Biochemist: The target is RNA polymerase subunit sigma-70 from Ruminococcus, possibly just one domain of it: MTETELTTRHWLNRAFYADKKAKALEMLVRQCRERAEGLSRCSEGNDKGRSDGAENGTENALMKLAEMERKADAQRVEAVNVLAEIQTIISGLHDDDLEAVLIHRYILFHTIEQTAEIMNYHPNTVKSKVKKAIQKLCTEMS

The starting nanobody, numbered sequentially along its chain, is: QVQLQESGGGLVQAGGSLRLSCAASGNIDSIKIMGWYRQAPGKEREFVAAIFGDGNTAYADSVKGRFTISRDNAKNTVYLQMNSLKPEDTAVYYCASVFRGYWGQGTQVTVSS

Modelled complex:
Amino acid sequence: MTETELTTRHWLNRAFYADKKAKALEMLVRQCRERAEGLSRCSEGNDKGRSDGAENGTENALMKLAEMERKADAQRVEAVNVLAEIQTIISGLHDDDLEAVLIHRYILFHTIEQTAEIMNYHPNTVKSKVKKAIQKLCTEMS
Amino acid sequence: QVQLQESGGGLVQAGGSLRLSCAASGNIDSIKIMGWYRQAPGKEREFVAAIFGDGNTAYADSVKGRFTISRDNAKNTVYLQMNSLKPEDTAVYYCASVFRGYWGQGTQVTVSS
């Protein structure tokens, strides 16, 4: 496999990693929210003499939650933009079958085996079509 | 090593036109597809348009019918003709090799209402 083909495969995989990162940040938001809610309950139940310490912890947890929410929202937007970009480039193949194979693999994140089952192909046929699609993208560009 | 240099940005009124240029130099045989991207203040970078080696083109929905990407292989230059400009098109515009990760420095386009 040529360097250009490997680079193109890596580029097509960007949506998968952007999506994984977005999902991971959403999980962190849930953890941050649970901590902030837990500290709020502790602050409400504490004696007045300890409220400053509990309020500082609650304020810090709420600020961390707000920051994590902003990061998660930004990553969600990025993932959508990357998917749209990849889908637009794949449409440049002007080959419905190869385009559909790449959509399954790189937009829908289906495995080779899942793609084969859905499209009624043998897995080796899907592998061959992915390689042909990548070669066509690389070759038709120059 | 590939170097990309954008030019042609500036200030224009809504409804106006601009033409951006991207001159490529260095080992340009390794570049297969060229594209334009843009980033408005406070927003994520977004794809605008691409041109393939065979002359095929692809456009983001937000610019279809208004923008045209073209290439002059003799000059190793890619162009973005931007017509019917809107204030929403205000951004820094970047030329890039789509698959290889080479980027220009960017050129500012500002569309006033």
């Amino acid at each position: 496999m040529t360097e250009t083909e490997l680079t193109t495969r890596h580029w097509l995989n960007r949506a998968f990693y952007a999506d994984k990162k977005a999902k991971a940040l959403e999980m962190l938001v849930r953890q941050c929210r649970e901590r902030a809610e837990g500290l709020s309950r502790c602050s409400e139940g504490n004696d007045k003499g300890r409220s400053d310490g509990a309020e500082n912890g609650t304020e810090n947890a709420l600020m961390k939650l707000a920051e994590m929410e902003r990061k998660a929202d930004a990553q969600r937007v990025e993932a959508v933009n990357v998917l749209a970009e990849i889908q637009t480039i794949i449409s440049g193949l002007h080959d419905d079958d190869l385009e559909a194979v790449l959509i399954h693999r790189y937009i829908l994140f289906h495995t080779i085996e899942q793609t084969a089952e859905i499209m009624n192909y043998h897995p080796n046929t899907v592998k061959s079509k992915v390689k042909k699609a990548i070669q066509k993208l690389c070759t038709e560009m120059s | 090593q590939v170097q990309l240099q954008e030019s042609g940005g500036g200030l224009v009124q809504a409804g106006g036109s601009l033409r951006l240029s991207c001159a490529a130099s260095g080992n340009i045989d390794s570049i297969k597809i060229m594209g334009w991207y843009r980033q408005a203040p406070g927003k994520e970078r977004e794809f605008v348009a691409a041109i393939f080696g065979d002359g095929n083109t692809a456009y983001a929905d937000s610019v279809k019918g208004r923008f045209t990407i073209s290439r002059d292989n003799a000059k190793n230059t890619v162009y973005l003709q931007m017509n019917s400009l809107k204030p929403e098109d205000t951004a820094v515009y970047y030329c890039a090799s789509v698959f290889r990760g080479y980027w220009g420095q960017g050129t500012q386009v500002t569309v006033s209402s």

Structural biologist: Every structure and every effect on binding here is computed, and none is measured.

Biochemist: Does changing the nanobody's aspartate 54 to serine and valine 98 to alanine enhance predicted affinity over the starting template?

Structural biologist: No, it is greatly diminished. In the template, CDR2's Asp54 only grazes the target, while CDR3's Val98 rests against target Trp11 and Ile89, its backbone hydrogen-bonding to Trp11. Shrinking that hydrophobic side chain may be the cost, but the substitutions come together and the variant has no reliable pose.

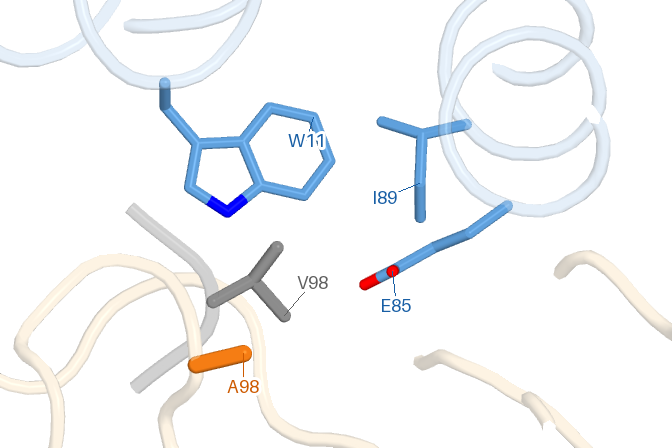
Valine 98 to alanine near target Trp11, Glu85 and Ile89, with the old side chain gray, the new orange and target residues blue. The close-ups each come from a single predicted structure, whose polar contacts are dashed; the text follows the consensus of the predictions, so the two can differ.

Biochemist: Does phenylalanine 52 to tryptophan lose or gain predicted affinity?

Structural biologist: Neither, so the template stays. The larger CDR2 ring keeps phenylalanine's contacts with target Ile89 and Met141, gives up Gly92 and hydrogen-bonds to the backbone of Leu137. Elsewhere, the nanobody's Ile33 and Asn56 pick up packing while its Val98 leaves target Ile89. The gains and losses seem to cancel.

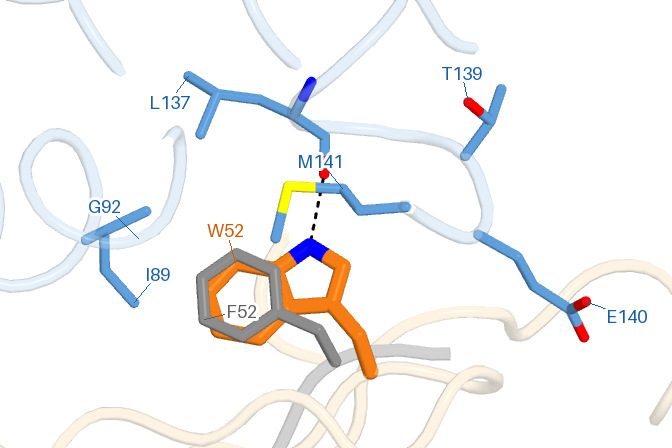
Phenylalanine 52 to tryptophan beside target Ile89, Gly92, Leu137 and Met141.

Biochemist: With lysine 32, isoleucine 33 and arginine 100 each changed to leucine, is the modelled binder stronger or weaker?

Structural biologist: Much weaker, with no dependable pose. In the template, CDR1's Lys32 brushes target Cys138, Ile33 has no consistent contact, and CDR3's Arg100 skims target Thr7. Such light contacts don't explain the drop, though swapping positive charges for leucines might suit this acidic target poorly.

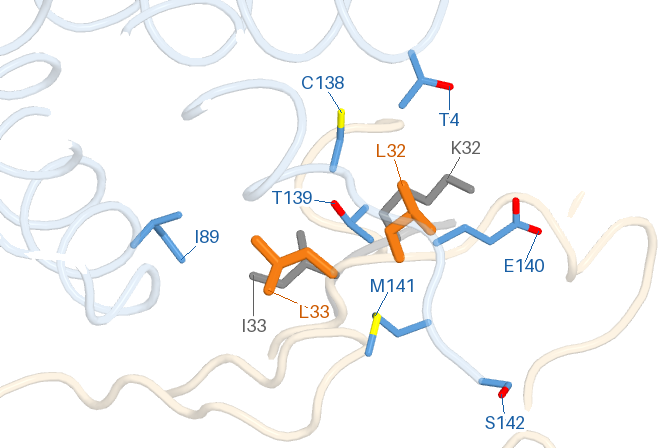
Lysine 32 to leucine and isoleucine 33 to leucine near target Ile89, Cys138 and Met141.

Biochemist: Is glycine 53 to leucine predicted to weaken binding?

Structural biologist: Yes, greatly, and the variant can't be placed reliably. The nanobody's Gly53 makes a backbone-to-backbone hydrogen bond with target Met141. Glycine allows close approach and unusual backbone angles, so leucine probably crowds the target or distorts this CDR2 turn.

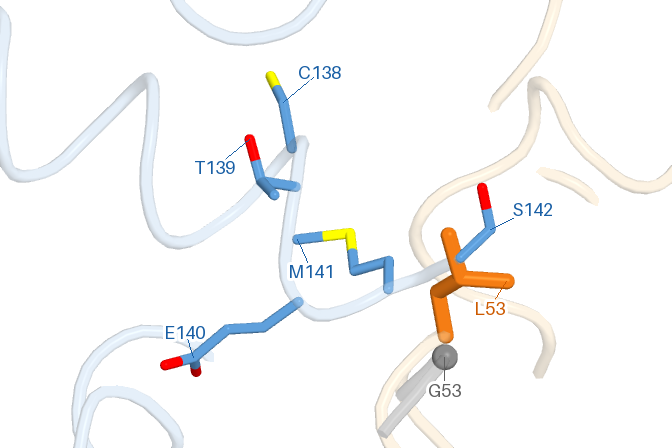
Glycine 53 to leucine, laid onto the template's pose, near target Glu140, Met141 and Ser142.

Biochemist: Do phenylalanine 52 to valine, tyrosine 59 to lysine and phenylalanine 99 to histidine together enhance predicted affinity?

Structural biologist: No, it falls steeply, leaving no trustworthy pose. CDR2's Tyr59 hardly reaches target Thr88, but Phe52 covers target Ile89, Gly92 and Met141, and CDR3's Phe99 lies against target Thr8, Trp11, Ile89 and Leu137. Shrinking one hydrophobic contact while making the other polar plausibly hurts, though I can't divide the blame.

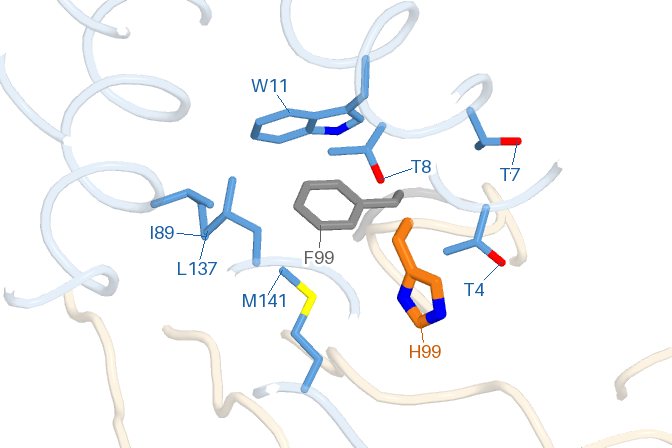
Phenylalanine 99 to histidine, laid onto the template's pose, near target Thr8, Trp11, Ile89 and Leu137.

Biochemist: Is affinity expected to rise or fall with phenylalanine 52 to leucine plus asparagine 56 to glycine?

Structural biologist: It falls, and the pose becomes uncertain. Leucine keeps position 52 hydrophobic, but glycine removes the CDR2 side chain that leans on target His94 and may loosen the loop. This design doesn't separate the two effects.

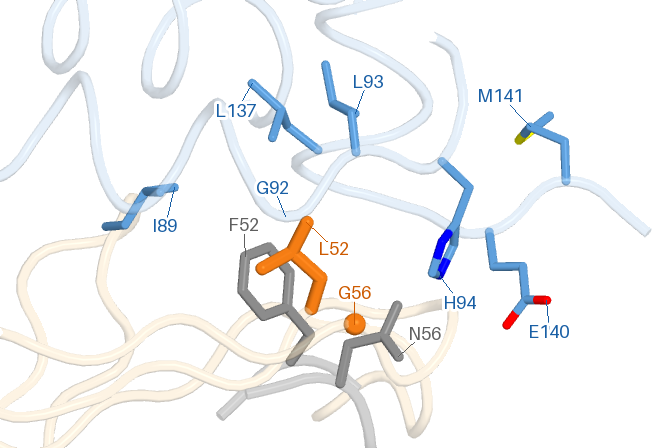
Phenylalanine 52 to leucine and asparagine 56 to glycine near target Ile89, Gly92, His94 and Met141.

Biochemist: Which better describes lysine 32 to asparagine, a stronger predicted binder or a weaker one?

Structural biologist: A weaker one, without a settled pose. Lysine's glancing contact with target Cys138 doesn't account for that. Its charge or its influence on CDR1's shape may matter, which would also fit the earlier design with leucine here.

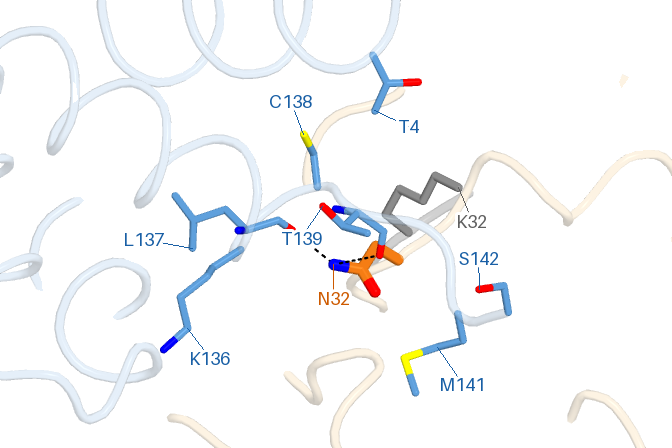
Lysine 32 to asparagine near target Cys138, Met141 and Ser142.

Biochemist: Does asparagine 56 to serine weaken the modelled binding?

Structural biologist: Yes, sharply, and no convincing pose emerges. Serine is still polar, but probably too short to lie against target His94 as asparagine does. That suggests the glycine here could have harmed the earlier pair too.

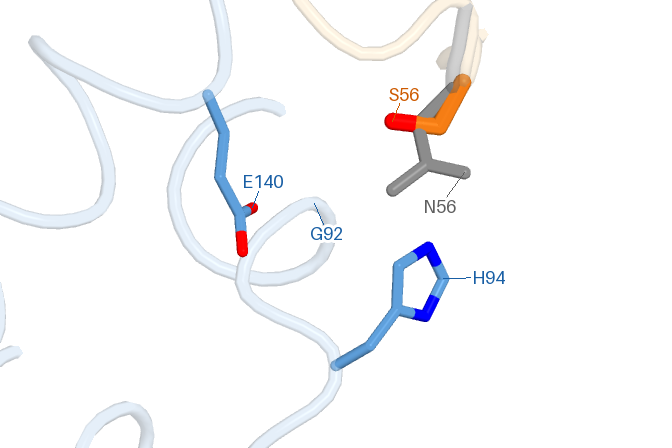
Asparagine 56 to serine, laid onto the template's pose, near target Gly92, His94 and Glu140.

Biochemist: Does aspartate 29 to glutamate show enhanced affinity in the predictions?

Structural biologist: No, comparable, so we keep the starting template. Neither side chain at this CDR1 position holds a contact with the target, and the charge is unchanged.

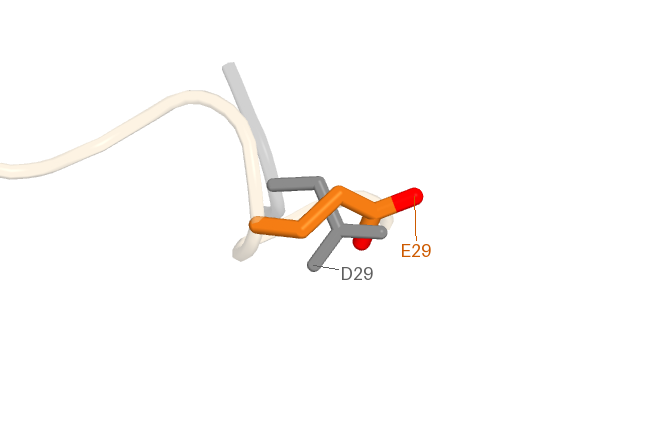
Aspartate 29 to glutamate, with no target residue close enough to draw.

Biochemist: Does alanine 58 to valine lose or gain predicted affinity?

Structural biologist: It gains a great deal and becomes the new template. Both side chains sit against target Thr88, but valine's extra methyl groups probably fill the space beside that helix better. Nearby in CDR2, Asn56 gains a hydrogen bond to the backbone of target Gly92, suggesting a better seated loop.

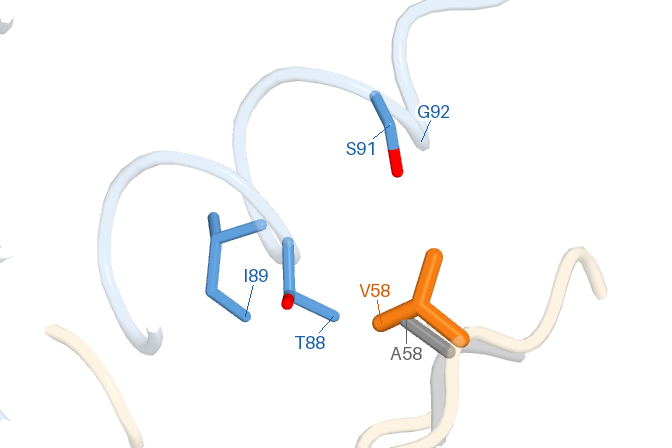
Alanine 58 to valine beside target Thr88, Ile89, Ser91 and Gly92.

Biochemist: On this Val58 template, is arginine 100 to tyrosine a stronger or weaker binder in the predictions?

Structural biologist: A weaker one. Arginine only brushes target Thr4 and Thr7, whereas tyrosine hydrogen-bonds to Thr4 and packs against Thr7, so the contacts don't explain it. Losing a positive charge near the target's acidic N-terminal stretch may outweigh them.

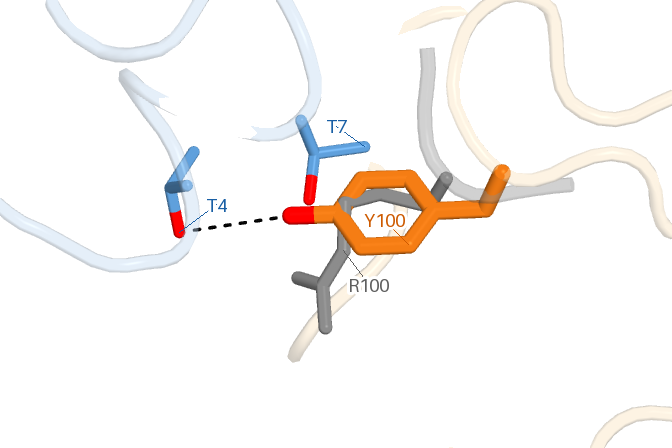
Arginine 100 to tyrosine beside target Thr4 and Thr7.

Biochemist: Is phenylalanine 99 to leucine, together with arginine 100 to tyrosine, expected to weaken binding relative to the template?

Structural biologist: Yes, considerably. The nanobody's Phe99 spans target Thr8, Trp11, Ile89, Leu137 and Cys138, but leucine retains only Trp11, while Tyr100 rests on target Thr7. The drop exceeds that for tyrosine alone, so leucine seems to underfill the site in this setting.

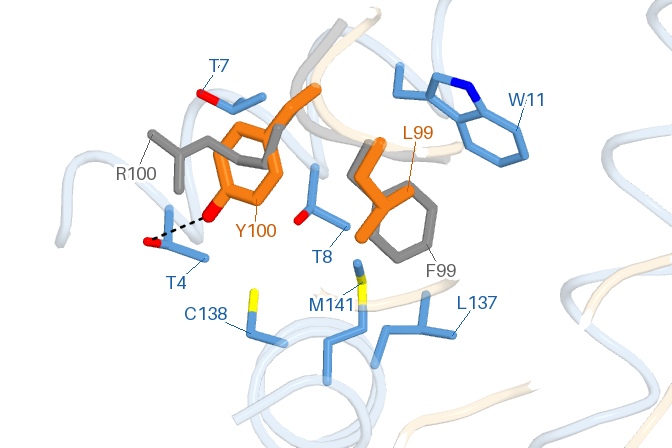
Phenylalanine 99 to leucine and arginine 100 to tyrosine near target Thr7, Thr8, Trp11 and Leu137.

Biochemist: Does pairing asparagine 56 to tyrosine with arginine 100 to tyrosine enhance predicted affinity?

Structural biologist: No, it is greatly diminished, with no reliable pose. The template's Asn56 hydrogen-bonds to both target His94 and the Gly92 backbone, an arrangement a bulky ring is unlikely to reproduce. This again does worse than removing the lightly engaged Arg100 alone, implicating position 56.

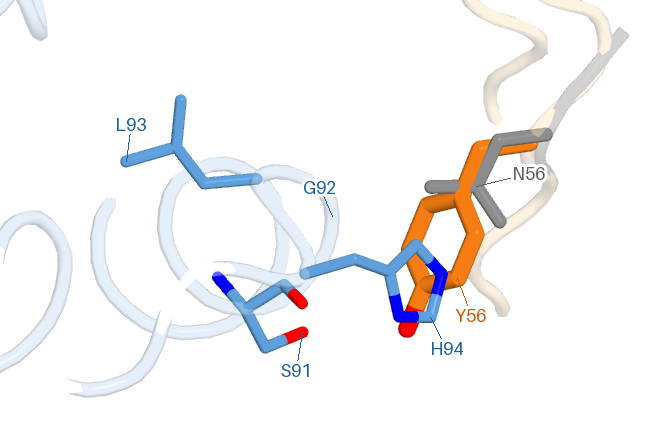
Asparagine 56 to tyrosine, laid onto the template's pose, near target Gly92, Leu93 and His94.

Biochemist: Do aspartate 54 to glutamine and phenylalanine 99 to methionine lose or gain affinity, as modelled?

Structural biologist: They lose affinity. Asp54 has a backbone hydrogen bond with target Glu140 and touches Met141, whereas glutamine holds no lasting contact. Met99 keeps target Thr8 and Trp11 but misses Ile89, Leu137 and Cys138. Hydrogen bonds from Asn56 to target His94 and from Val98 to target Trp11 also disappear. Both loops seem to loosen, and either substitution could be responsible.

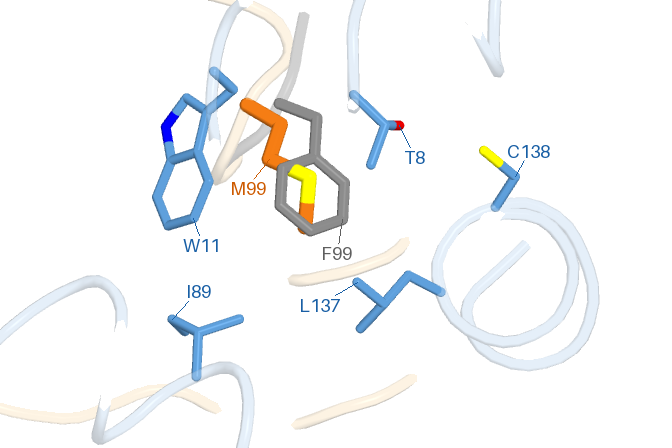
Phenylalanine 99 to methionine near target Thr8, Trp11, Ile89 and Leu137.

Biochemist: Take phenylalanine 52 to leucine, aspartate 54 to glutamate and asparagine 56 to glutamate. Is the predicted binder stronger or weaker?

Structural biologist: Far weaker, and its pose is unresolved. In the template these residues meet target Gly92, His94, Glu140 and Met141. Extra negative charge near target Glu140 and the loss of asparagine's hydrogen bonds are plausible causes, though neither is isolated.

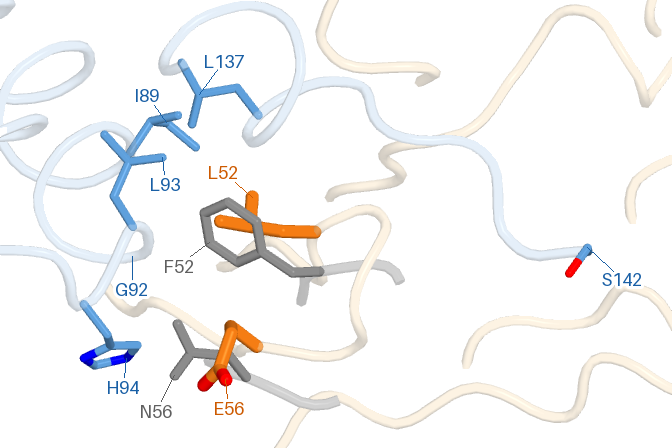
Phenylalanine 52 to leucine and asparagine 56 to glutamate near target Ile89, Gly92 and His94.

Biochemist: Do aspartate 29 to arginine, phenylalanine 52 to leucine and aspartate 54 to serine weaken predicted binding?

Structural biologist: Not weaker; stronger, in fact, and all three join the template. Leu52 keeps target Gly92 and adds Glu140. Ser54 hydrogen-bonds to target Glu140 through both backbone and side chain, replacing an acid that could repel it. Arg29 makes no steady contact, though its charge may help.

The neighbors shift too. The nanobody's Lys32 bonds to the backbone of target Ser142, and Ile33 packs against target Ile89 and Met141, while Val98 and Phe99 give up some hydrophobic contacts. No single substitution can take the credit, but Leu52 and Ser54, both seen in poorer designs, are evidently tolerated here.

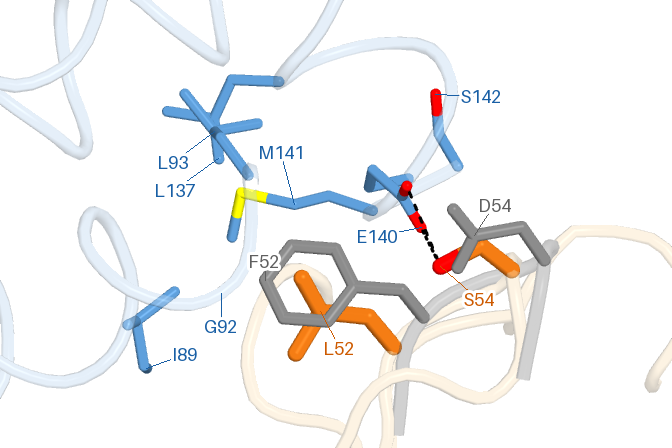
Phenylalanine 52 to leucine and aspartate 54 to serine near target Gly92, Glu140 and Met141.

Biochemist: From that template, do isoleucine 33 to alanine and phenylalanine 99 to leucine enhance predicted affinity?

Structural biologist: Yes, and both are kept. Ala33 gives up target Ile89 but stays against Met141, and its backbone, like that of Lys32, now hydrogen-bonds to Met141's backbone. Leu99 retains target Thr7, Trp11 and Met141 while losing Thr8 and Ser142, and the nanobody's Val98 gains target Ile89 and Met141. The smaller side chains may let the target's C-terminal end settle closer. Since Leu99 appeared costly earlier, its effect probably depends on its neighbors.

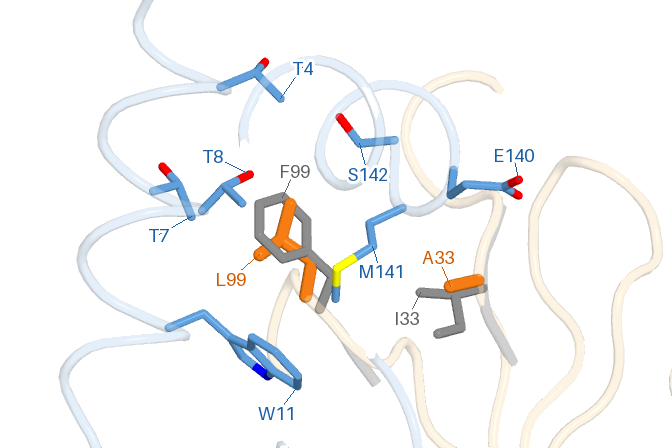
Isoleucine 33 to alanine and phenylalanine 99 to leucine near target Thr7, Trp11 and Met141.

Biochemist: Which design is best overall?

Structural biologist: That last one, with a confidently modelled interface and far better predicted binding than the start. It carries Arg29, Ala33, Leu52, Ser54, Val58 and Leu99: QVQLQESGGGLVQAGGSLRLSCAASGNIRSIKAMGWYRQAPGKEREFVAAILGSGNTVYADSVKGRFTISRDNAKNTVYLQMNSLKPEDTAVYYCASVLRGYWGQGTQVTVSS

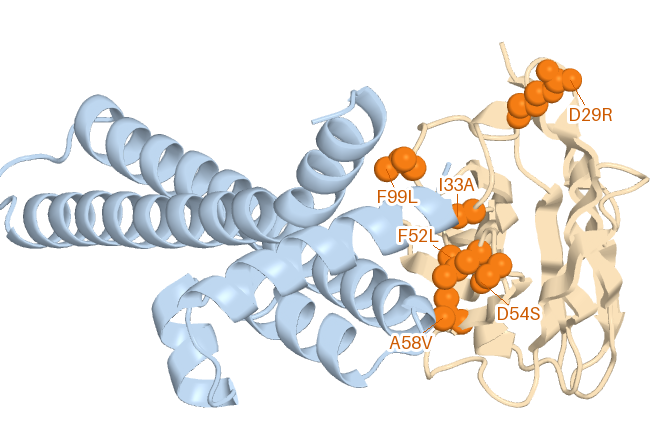
The final complex, with the target pale blue, the nanobody pale orange and side chains that differ from the start as orange spheres.

Biochemist: What does this target want from a binder?

Structural biologist: The predictions favor closely fitted hydrophobic side chains over the target's Trp11, Thr88, Ile89, Gly92 and Met141. Nanobody Val58 is the clearest case, being the only gain isolated to one substitution. Val98 and framework Phe47 share that surface, with Tyr37 hydrogen-bonding to target Glu85. Positions 52 and 99 seem to need sizeable nonpolar residues, with leucine working in the right company, including a small alanine at 33.

Around that patch, they favor precise polar contacts: Asn56 against target Gly92 and His94, Gly53 and Ser54 against target Glu140, and the CDR1 backbone against target Met141. They also favor keeping Lys32 and Arg100, the latter forming a salt bridge with target Glu3 in the final model.

They argue against bulk at 53, replacing Asn56, removing those positive charges and, less certainly, shrinking Val98 or adding acid to CDR2. Extra contacts alone, as with Tyr100, don't ensure better predicted binding.